Antibody variants against an acyl carrier protein

The target is an acyl carrier protein from Cytophagales: MGKYSQLRKITQVFSEYGIVLTGARKHDHFIFDLRMDKIFLNGLIYELEYALNIELEDHKVINVNAPSQLIALLLD

The starting antibody Fv, numbered sequentially along each chain: VH: QVQLVQSGAEVKKPGASVKVSCKASGYTFKPYLIHWVRQAPGQGLEWMGYIYPKSGDAKYNEKFRGKATMTSDTSASTAYMELSSLRSDDTAVYYCARQEGIFSGLLYWGQGTTVTVSS VL: DIVMTQSPSTLSASVGDRVTITCKASQDILKFLAWYQQKPGKAPKLLISDATTLRSGVPSRFSGSGSGTEFTLTISSLQPDDFATYFCQQNVSAPYTFGQGTKLEIK

In silico complex, binder last:
Amino acid sequence: MGKYSQLRKITQVFSEYGIVLTGARKHDHFIFDLRMDKIFLNGLIYELEYALNIELEDHKVINVNAPSQLIALLLD
Amino acid sequence: QVQLVQSGAEVKKPGASVKVSCKASGYTFKPYLIHWVRQAPGQGLEWMGYIYPKSGDAKYNEKFRGKATMTSDTSASTAYMELSSLRSDDTAVYYCARQEGIFSGLLYWGQGTTVTVSS
Amino acid sequence: DIVMTQSPSTLSASVGDRVTITCKASQDILKFLAWYQQKPGKAPKLLISDATTLRSGVPSRFSGSGSGTEFTLTISSLQPDDFATYFCQQNVSAPYTFGQGTKLEIK
Repeated sequence: MGKYSQLRKITQVFSEYGIVLTGARKHDHFIFDLRMDKIFLNGLIYELEYALNIELEDHKVINVNAPSQLIALLLD
Repeated sequence: QVQLVQSGAEVKKPGASVKVSCKASGYTFKPYLIHWVRQAPGQGLEWMGYIYPKSGDAKYNEKFRGKATMTSDTSASTAYMELSSLRSDDTAVYYCARQEGIFSGLLYWGQGTTVTVSS
Repeated sequence: DIVMTQSPSTLSASVGDRVTITCKASQDILKFLAWYQQKPGKAPKLLISDATTLRSGVPSRFSGSGSGTEFTLTISSLQPDDFATYFCQQNVSAPYTFGQGTKLEIK
């Protein structure tokens, strides 16, 4: 899957969760800036893994605070 | 090489206040919460609250509302906790700590600051 | 507040033993539980995040399991370095409460 196709899927899933990935917002803290709860964020991560047909390593996921960090993991 | 270095031990009399500092290095300070945890002598750990340096917002354990005030100075990469109206039962080790991410526990800890309150 | 209750409060064991420490939450915390080890005079050390995820550098004899309201920390074969106090902490909702601790002593 090419990186443009992956990024489109990523953007679509984020949009379904009410998150617009523009400029500085991709660096916003999921919980405190974007006002998500932790359970909702866990669901977002699951949907992204499903959409891209990948499985992120747990030890990398626990380091995530912002969309930019999660996107970097997804595109790796 | 994330480090949290706390200010030194304090001995105070009842009624006084104390301000503990926690200087962070080795990472970008603003986007990471700094938590405060206390441990009274021979006792377990108690979560006191956190400061979010990016916004300056703090969240407190209700037990410590009015006792603790958590602030930060982002230009100095330093978090502070002030304890007011000290009593002998405020004698404890006070730790600052940081998560790695939202789902992690507290990975990085300061060395602790002993506050002793005695008449 | 979510109350975290550890058992036992004190555990005596020998090098080579398998030990289990239990942590019970007063309400469903899903998987949002951390385990810490603390030695006298030192800050706590994070062992496990998210009930089961072992931190880098933590020996593989440590493992965590459970979800919902009941969680366990298991040490499969005790080493001399493992005699310490162990704490659980929920991090689903503030206040992010700790269990009262389990002191693991040499016998």

All structures and effects on binding here come from a prediction model, so they are presumably reasonable guesses rather than measurements.

What happens in the first round, with heavy-chain K30P/D57E in CDR-H1 and CDR-H2?

Prediction: The calculation favors the pair, which becomes the parent, the design on which further mutations are made. Heavy-chain D57 has no stable target contact, whereas glutamate, one methylene longer, forms a salt bridge with target R35. Position 30 makes no lasting contact as either lysine or proline. The added reach is a plausible cause, although neither mutation is tested alone.

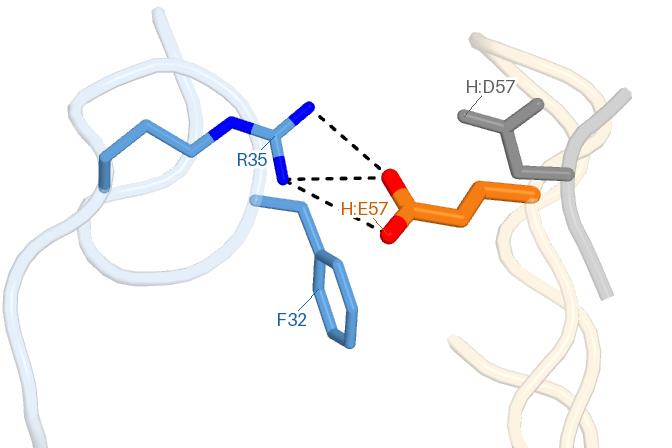
Heavy-chain D57E near target F32 and R35, with the old side chain gray, the new one orange and target residues blue. Each close-up shows one of several predicted models, with close polar atoms joined by dashes; the text goes by what most predictions agree on, which may be fewer bonds.

How does heavy-chain K54Q in CDR-H2 fare alongside light-chain F32S in CDR-L1?

Prediction: It is disfavored, and the parent stays. Heavy-chain K54 forms salt bridges with target D28 and D33, and neutral glutamine holds neither. Light-chain F32 lies against target K38 and N42, while the small serine only grazes K38. Either loss could outweigh a new hydrogen bond from light-chain N91 to target K38.

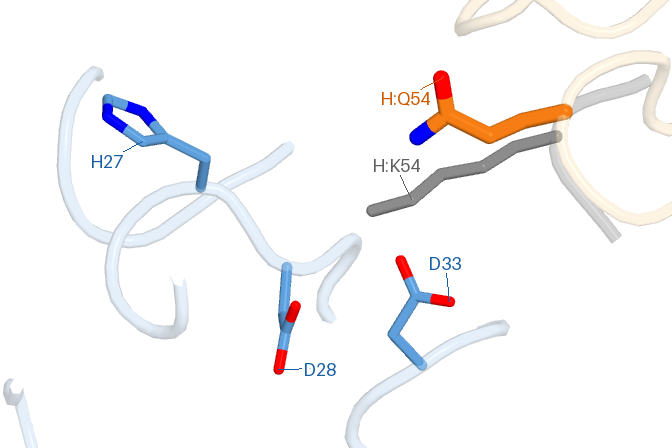
Heavy-chain K54Q with target H27, D28 and D33.

What does heavy-chain F103D do in CDR-H3?

Prediction: The calculation strongly disfavors it. The phenylalanine ring sits among target K38, L41, N42, I45, V61 and I62, a largely nonpolar site formed by two helical segments. With aspartate, the model cannot place the antibody reliably. Burying a small charged group there would probably cost both packing and hydration.

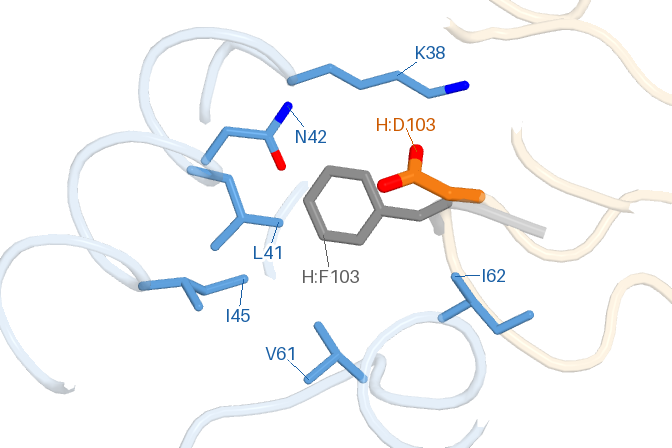
Heavy-chain F103D with target K38, L41, N42, I45, V61 and I62.

What if heavy-chain E57D/I102L restores the CDR-H2 aspartate and swaps a CDR-H3 residue for its isomer?

Prediction: This pair is strongly disfavored. Heavy-chain I102 nestles against target H29, F30, I31, K38, L41 and N65, with backbone hydrogen bonds to K38, V64 and N65. Leucine branches farther from the backbone and may fit poorly, while shortening heavy-chain E57 may weaken its bridge to target R35. No dependable complex emerges to distinguish these explanations.

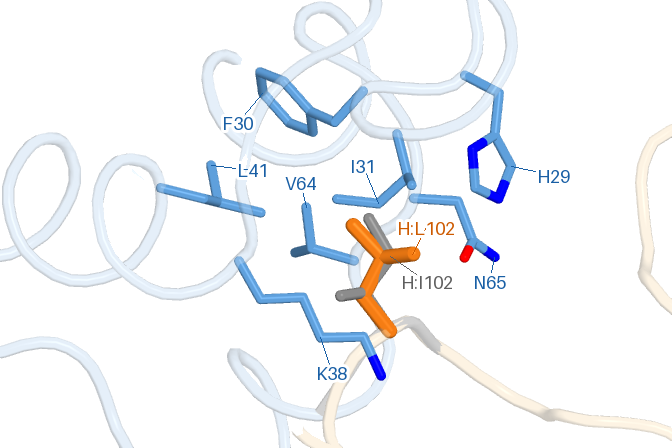
Heavy-chain I102L with target H29, F30, I31, K38, L41, V64 and N65.

How does the calculation treat heavy-chain Y52F/G101I, in CDR-H2 and CDR-H3?

Prediction: It strongly disfavors them, and the binding geometry becomes uncertain. In the parent, heavy-chain Y52 touches target H29, F32 and D33 and hydrogen-bonds to D33, while heavy-chain G101 shares a backbone hydrogen bond with target I62. Phenylalanine lacks the hydroxyl, and isoleucine may crowd or reshape a loop that glycine leaves flexible. Either could be responsible.

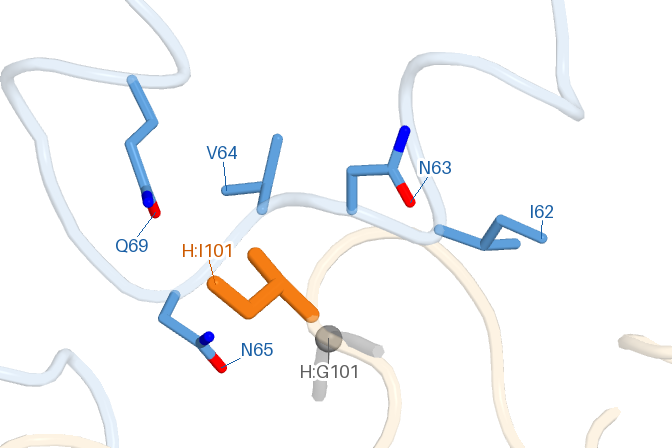
Heavy-chain G101I, laid onto the parent's pose, with target I62, N63, V64, N65 and Q69.

What follows from changing two CDR-H3 neighbors with heavy-chain I102L/F103N?

Prediction: The variant is strongly disfavored. Both original side chains contact target K38 and L41, together covering a surface from H29 to I62. One now changes shape and the other becomes small and polar. That probably dismantles the hydrophobic center of the interface, though the new complex is too uncertain to inspect.

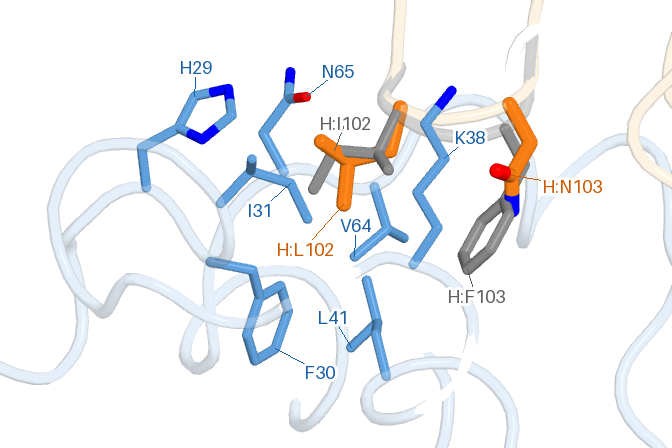
Heavy-chain I102L/F103N with target H29, F30, I31, K38, L41, V64 and N65.

What is the effect of heavy-chain Y32A in CDR-H1?

Prediction: The mutation is favored and joins the parent. The tyrosine only brushes target N65 and Q69, and alanine has no persistent contact. Elsewhere, light-chain R55 gains packing against target I62, while heavy-chain K54 and E100 lose packing against target D33 and N63, respectively. The ring appears dispensable, but these contacts do not clearly explain the gain.

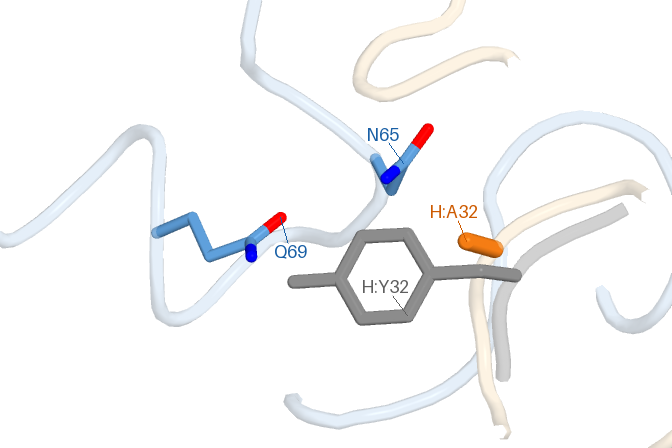
Heavy-chain Y32A with target N65 and Q69.

What if heavy-chain I102Y/F103V reverses the order of branched and aromatic residues in CDR-H3?

Prediction: The calculation strongly disfavors the exchange and settles on no trustworthy arrangement. Tyrosine may be too large for the isoleucine's place by target I31 and L41, and valine too short to span the ring's site from K38 to I62. The two sites seem to need different shapes.

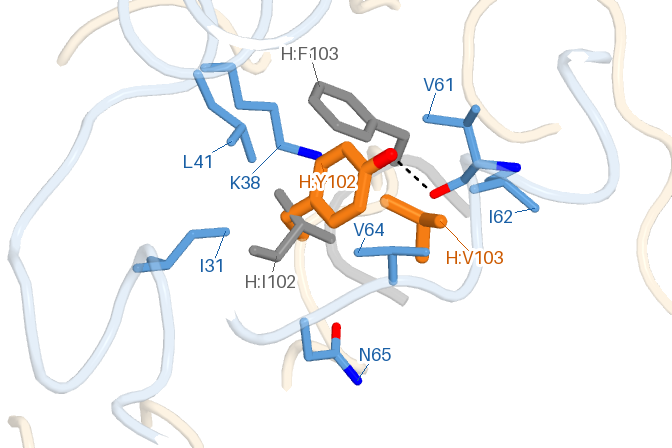
Heavy-chain I102Y/F103V with target I31, K38, L41, V61, I62, V64 and N65.

How does heavy-chain I102F fare alone?

Prediction: It is strongly disfavored. The isoleucine's close fit beside target H29, F30 and I31 gives way to an unreliable pose. This round isolates position 102 and suggests that hydrophobicity is not enough, since a broad, flat ring probably cannot occupy a space suited to a compact, branched chain.

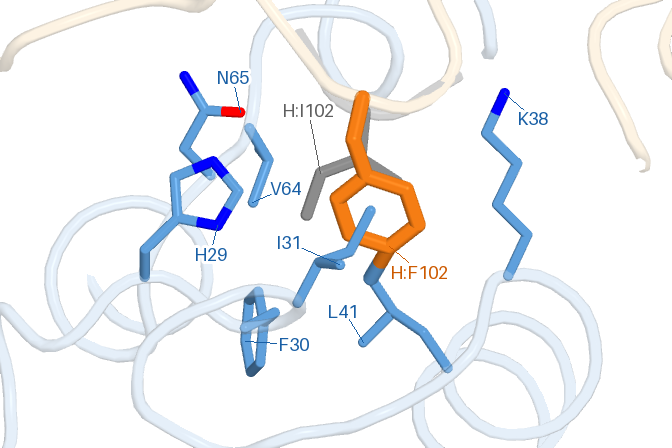
Heavy-chain I102F with target H29, F30, I31, K38, L41, V64 and N65.

What comes of heavy-chain Y50N/L107D, in CDR-H2 and CDR-H3?

Prediction: The calculation favors the pair, and both mutations carry forward. Heavy-chain Y50 rests against target F32, which asparagine hardly reaches, and position 107 has no stable contact before or after. Heavy-chain E57 now packs against target F32, heavy-chain E100 regains target N63, and light-chain N91 adds a hydrogen bond to target K38, although light-chain R55 leaves target I62. The benefit may come indirectly from neighbors settling, and cannot be assigned to either mutation.

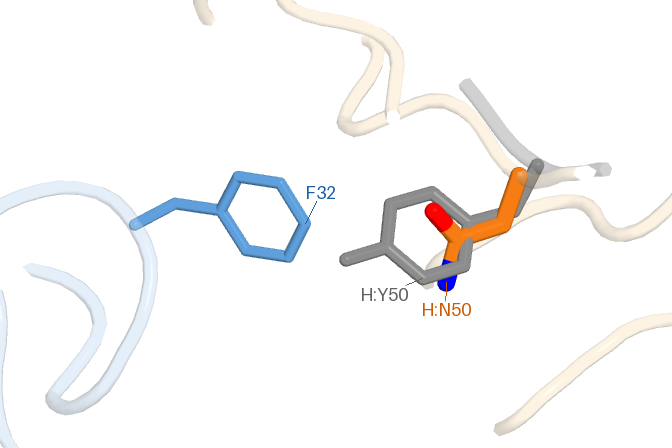
Heavy-chain Y50N with target F32.

How does the new parent respond to heavy-chain E57D/F103R?

Prediction: The combination is strongly disfavored. Here heavy-chain D57 keeps both the contact with target F32 and the bridge to R35. Arginine hydrogen-bonds to target N42 and contacts V61 and I62, but gives up the ring's packing against K38, L41 and I45. Heavy-chain I102 also loses its backbone hydrogen bond to target K38. A charge in this nonpolar site seems the likelier cause.

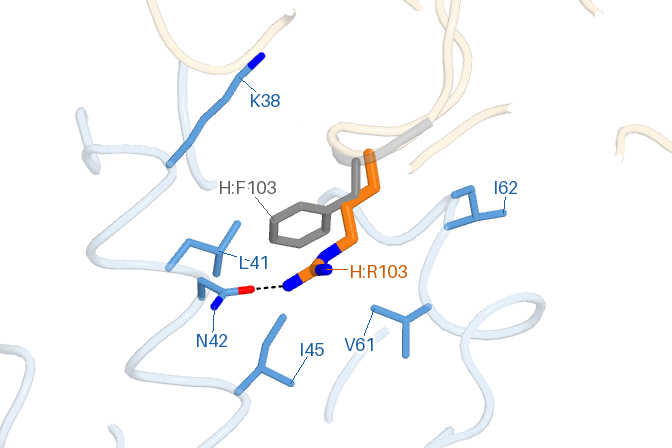
Heavy-chain F103R with target K38, L41, N42, I45, V61 and I62.

What about two larger side chains, heavy-chain F103W and, in CDR-L1, light-chain L30Y?

Prediction: They are disfavored. Tryptophan retains target L41, I45, V61 and I62 but loses K38 and N42, while light-chain position 30 touches target I39 as either residue. The larger ring system may preserve the nonpolar chemistry while sitting less well, though the light-chain mutation could contribute.

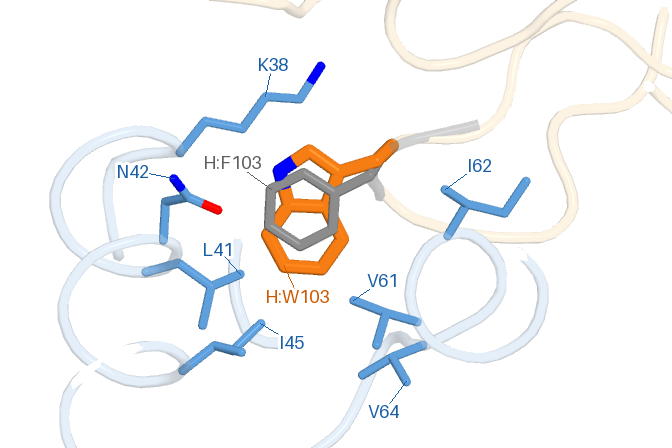
Heavy-chain F103W with target K38, L41, N42, I45, V61, I62 and V64.

Where does heavy-chain E100D in CDR-H3, paired with light-chain F32I, leave the design?

Prediction: The calculation is about indifferent, so the parent is kept. Aspartate preserves the backbone hydrogen bond to target N65 but loses packing against N63. Isoleucine only skims target K38, where the ring covered K38 and N42. New contacts, including a salt bridge from light-chain K31 to target D58, may offset these losses and that of the bridge from heavy-chain K54 to target D33.

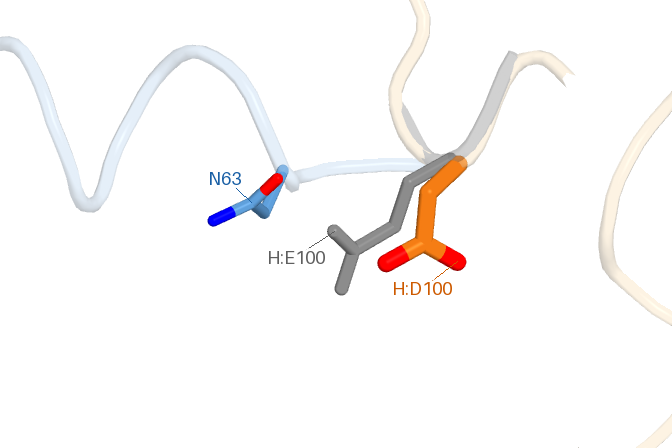
Heavy-chain E100D with target N63.

What happens when heavy-chain Y52A/S104Y removes a tyrosine from CDR-H2 and adds one to CDR-H3?

Prediction: Strongly disfavored by the calculation, this variant has no well-defined placement. Alanine cannot reproduce the tyrosine's packing against target H29, F32 and D33, or its hydrogen bond to D33. Heavy-chain S104 lies against target I62 and bonds to it backbone to backbone, so a bulky replacement may also disturb the loop.

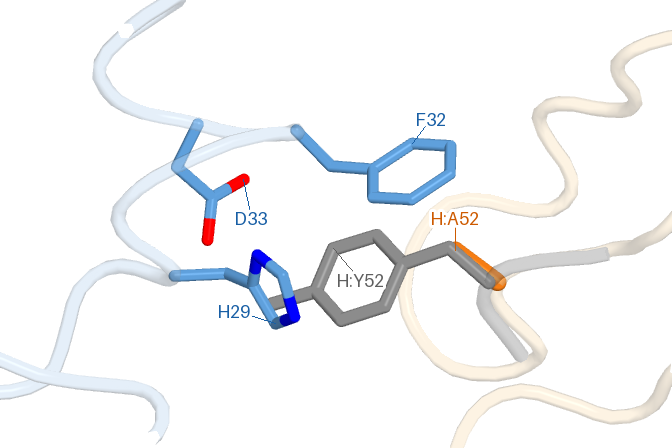
Heavy-chain Y52A, laid onto the parent's pose, with target H29, F32 and D33.

How does heavy-chain Y52L/F103Y compare with the parent?

Prediction: It is disfavored. Leucine keeps target H29 and F32 but loses D33, as does the salt bridge from heavy-chain K54. The new tyrosine hydrogen-bonds to the backbone of target K38 and N42, yet no longer packs against N42, I45 or V61. Target D58 gains a bridge to light-chain K31 but also comes near the like-charged light-chain D50. The added polar bonds apparently do not repay these costs.

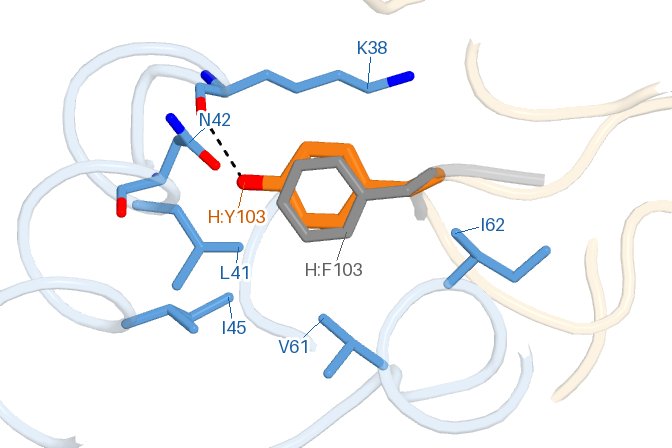
Heavy-chain F103Y with target K38, L41, N42, I45, V61 and I62.

What results from heavy-chain F103A together with light-chain T53S in CDR-L2?

Prediction: The calculation strongly disfavors the pair. Of the ring's partners, alanine keeps only target I62. Light-chain T53 lies against target D58 and H59, whereas serine makes just glancing contact with D58 and I62. The vacated hydrophobic site is probably the larger cost, in line with the other substitutions at heavy-chain position 103.

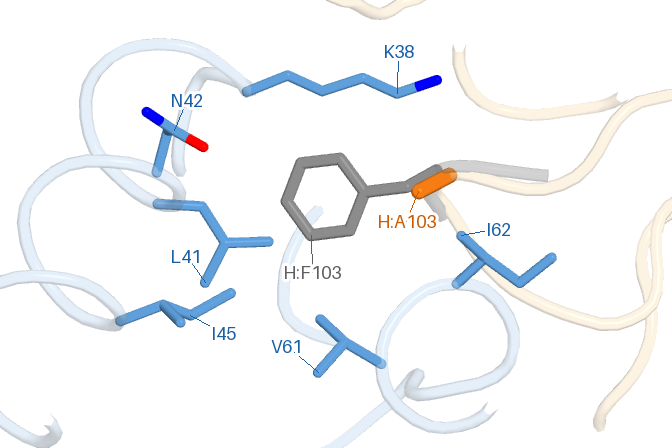
Heavy-chain F103A with target K38, L41, N42, I45, V61 and I62.

What does heavy-chain F103R do with no accompanying mutation?

Prediction: It is strongly disfavored. Arginine hydrogen-bonds to target N42 and shares a backbone bond with I62, but its packing shrinks to I62 alone. Target K38 also loses hydrogen bonds with heavy-chain I102 and light-chain N91. Arginine is thus enough for a large predicted penalty without heavy-chain E57D, presumably because its charged tip is a poor partner for target L41, I45 and V61.

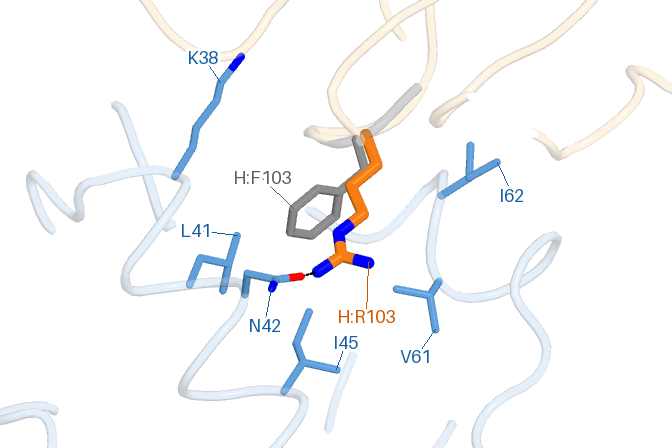
Heavy-chain F103R with target K38, L41, N42, I45, V61 and I62.

How do heavy-chain S104Y and light-chain F32Y fare together?

Prediction: The calculation strongly disfavors them. Heavy-chain Y104 still touches target I62 but lacks the serine's backbone hydrogen bond. Light-chain Y32 trades packing against target K38 and N42 for a hydrogen bond to N42. Heavy-chain E100 and F103 also lose packing against target N63 and K38, respectively, suggesting that the added bulk shifts CDR-H3, though neither tyrosine is tested alone.

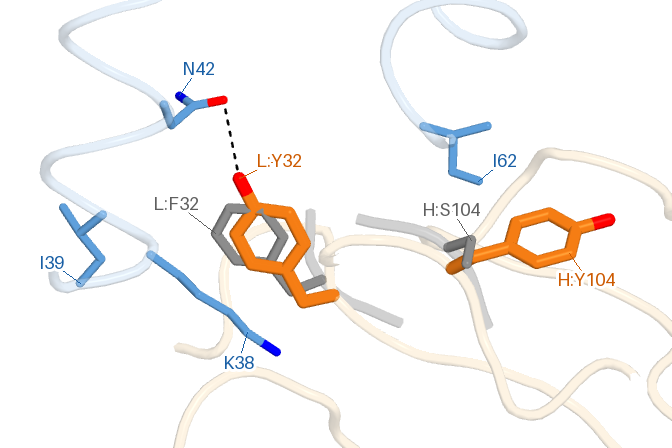
Light-chain F32Y and heavy-chain S104Y with target K38, I39, N42 and I62.

The best design overall is the parent from the tenth round, carrying heavy-chain K30P/Y32A/Y50N/D57E/L107D and an unchanged light chain. The calculation strongly favors it over the start and models its interface with confidence.

Its sequence is: VH: QVQLVQSGAEVKKPGASVKVSCKASGYTFPPALIHWVRQAPGQGLEWMGNIYPKSGEAKYNEKFRGKATMTSDTSASTAYMELSSLRSDDTAVYYCARQEGIFSGLDYWGQGTTVTVSS VL: DIVMTQSPSTLSASVGDRVTITCKASQDILKFLAWYQQKPGKAPKLLISDATTLRSGVPSRFSGSGSGTEFTLTISSLQPDDFATYFCQQNVSAPYTFGQGTKLEIK

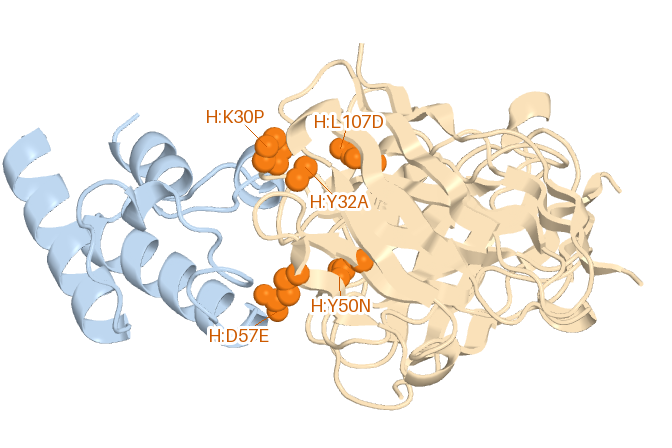
The whole final complex, with the target pale blue, the binder pale orange and side chains that differ from the start as orange spheres.

Against this target, the predictions favor an interface centered on heavy-chain I102 and F103. Position 102 suits a compact, branched isoleucine beside target H29, F30, I31 and L41, with its backbone bonded to K38, V64 and N65. Position 103 suits a plain phenyl ring against target L41, I45, V61 and I62. Variants with tryptophan or tyrosine there lose less than those with small or charged residues, but every variant that changes either position is disfavored.

Around that center, the evidence comes mostly from paired mutations. The predictions favor small residues at heavy-chain 101 and 104, tyrosine at 52 and lysine at 54 facing target D33, and an acid at 57, glutamate in the best design, facing target R35. Light-chain position 32 appears to suit a nonpolar side chain near target K38, while the tyrosines at heavy-chain 32 and 50 can give way to smaller residues. The calculation argues against crowding CDR-H3, putting charge into the phenyl ring's site, or trading broad nonpolar packing for an extra hydrogen bond.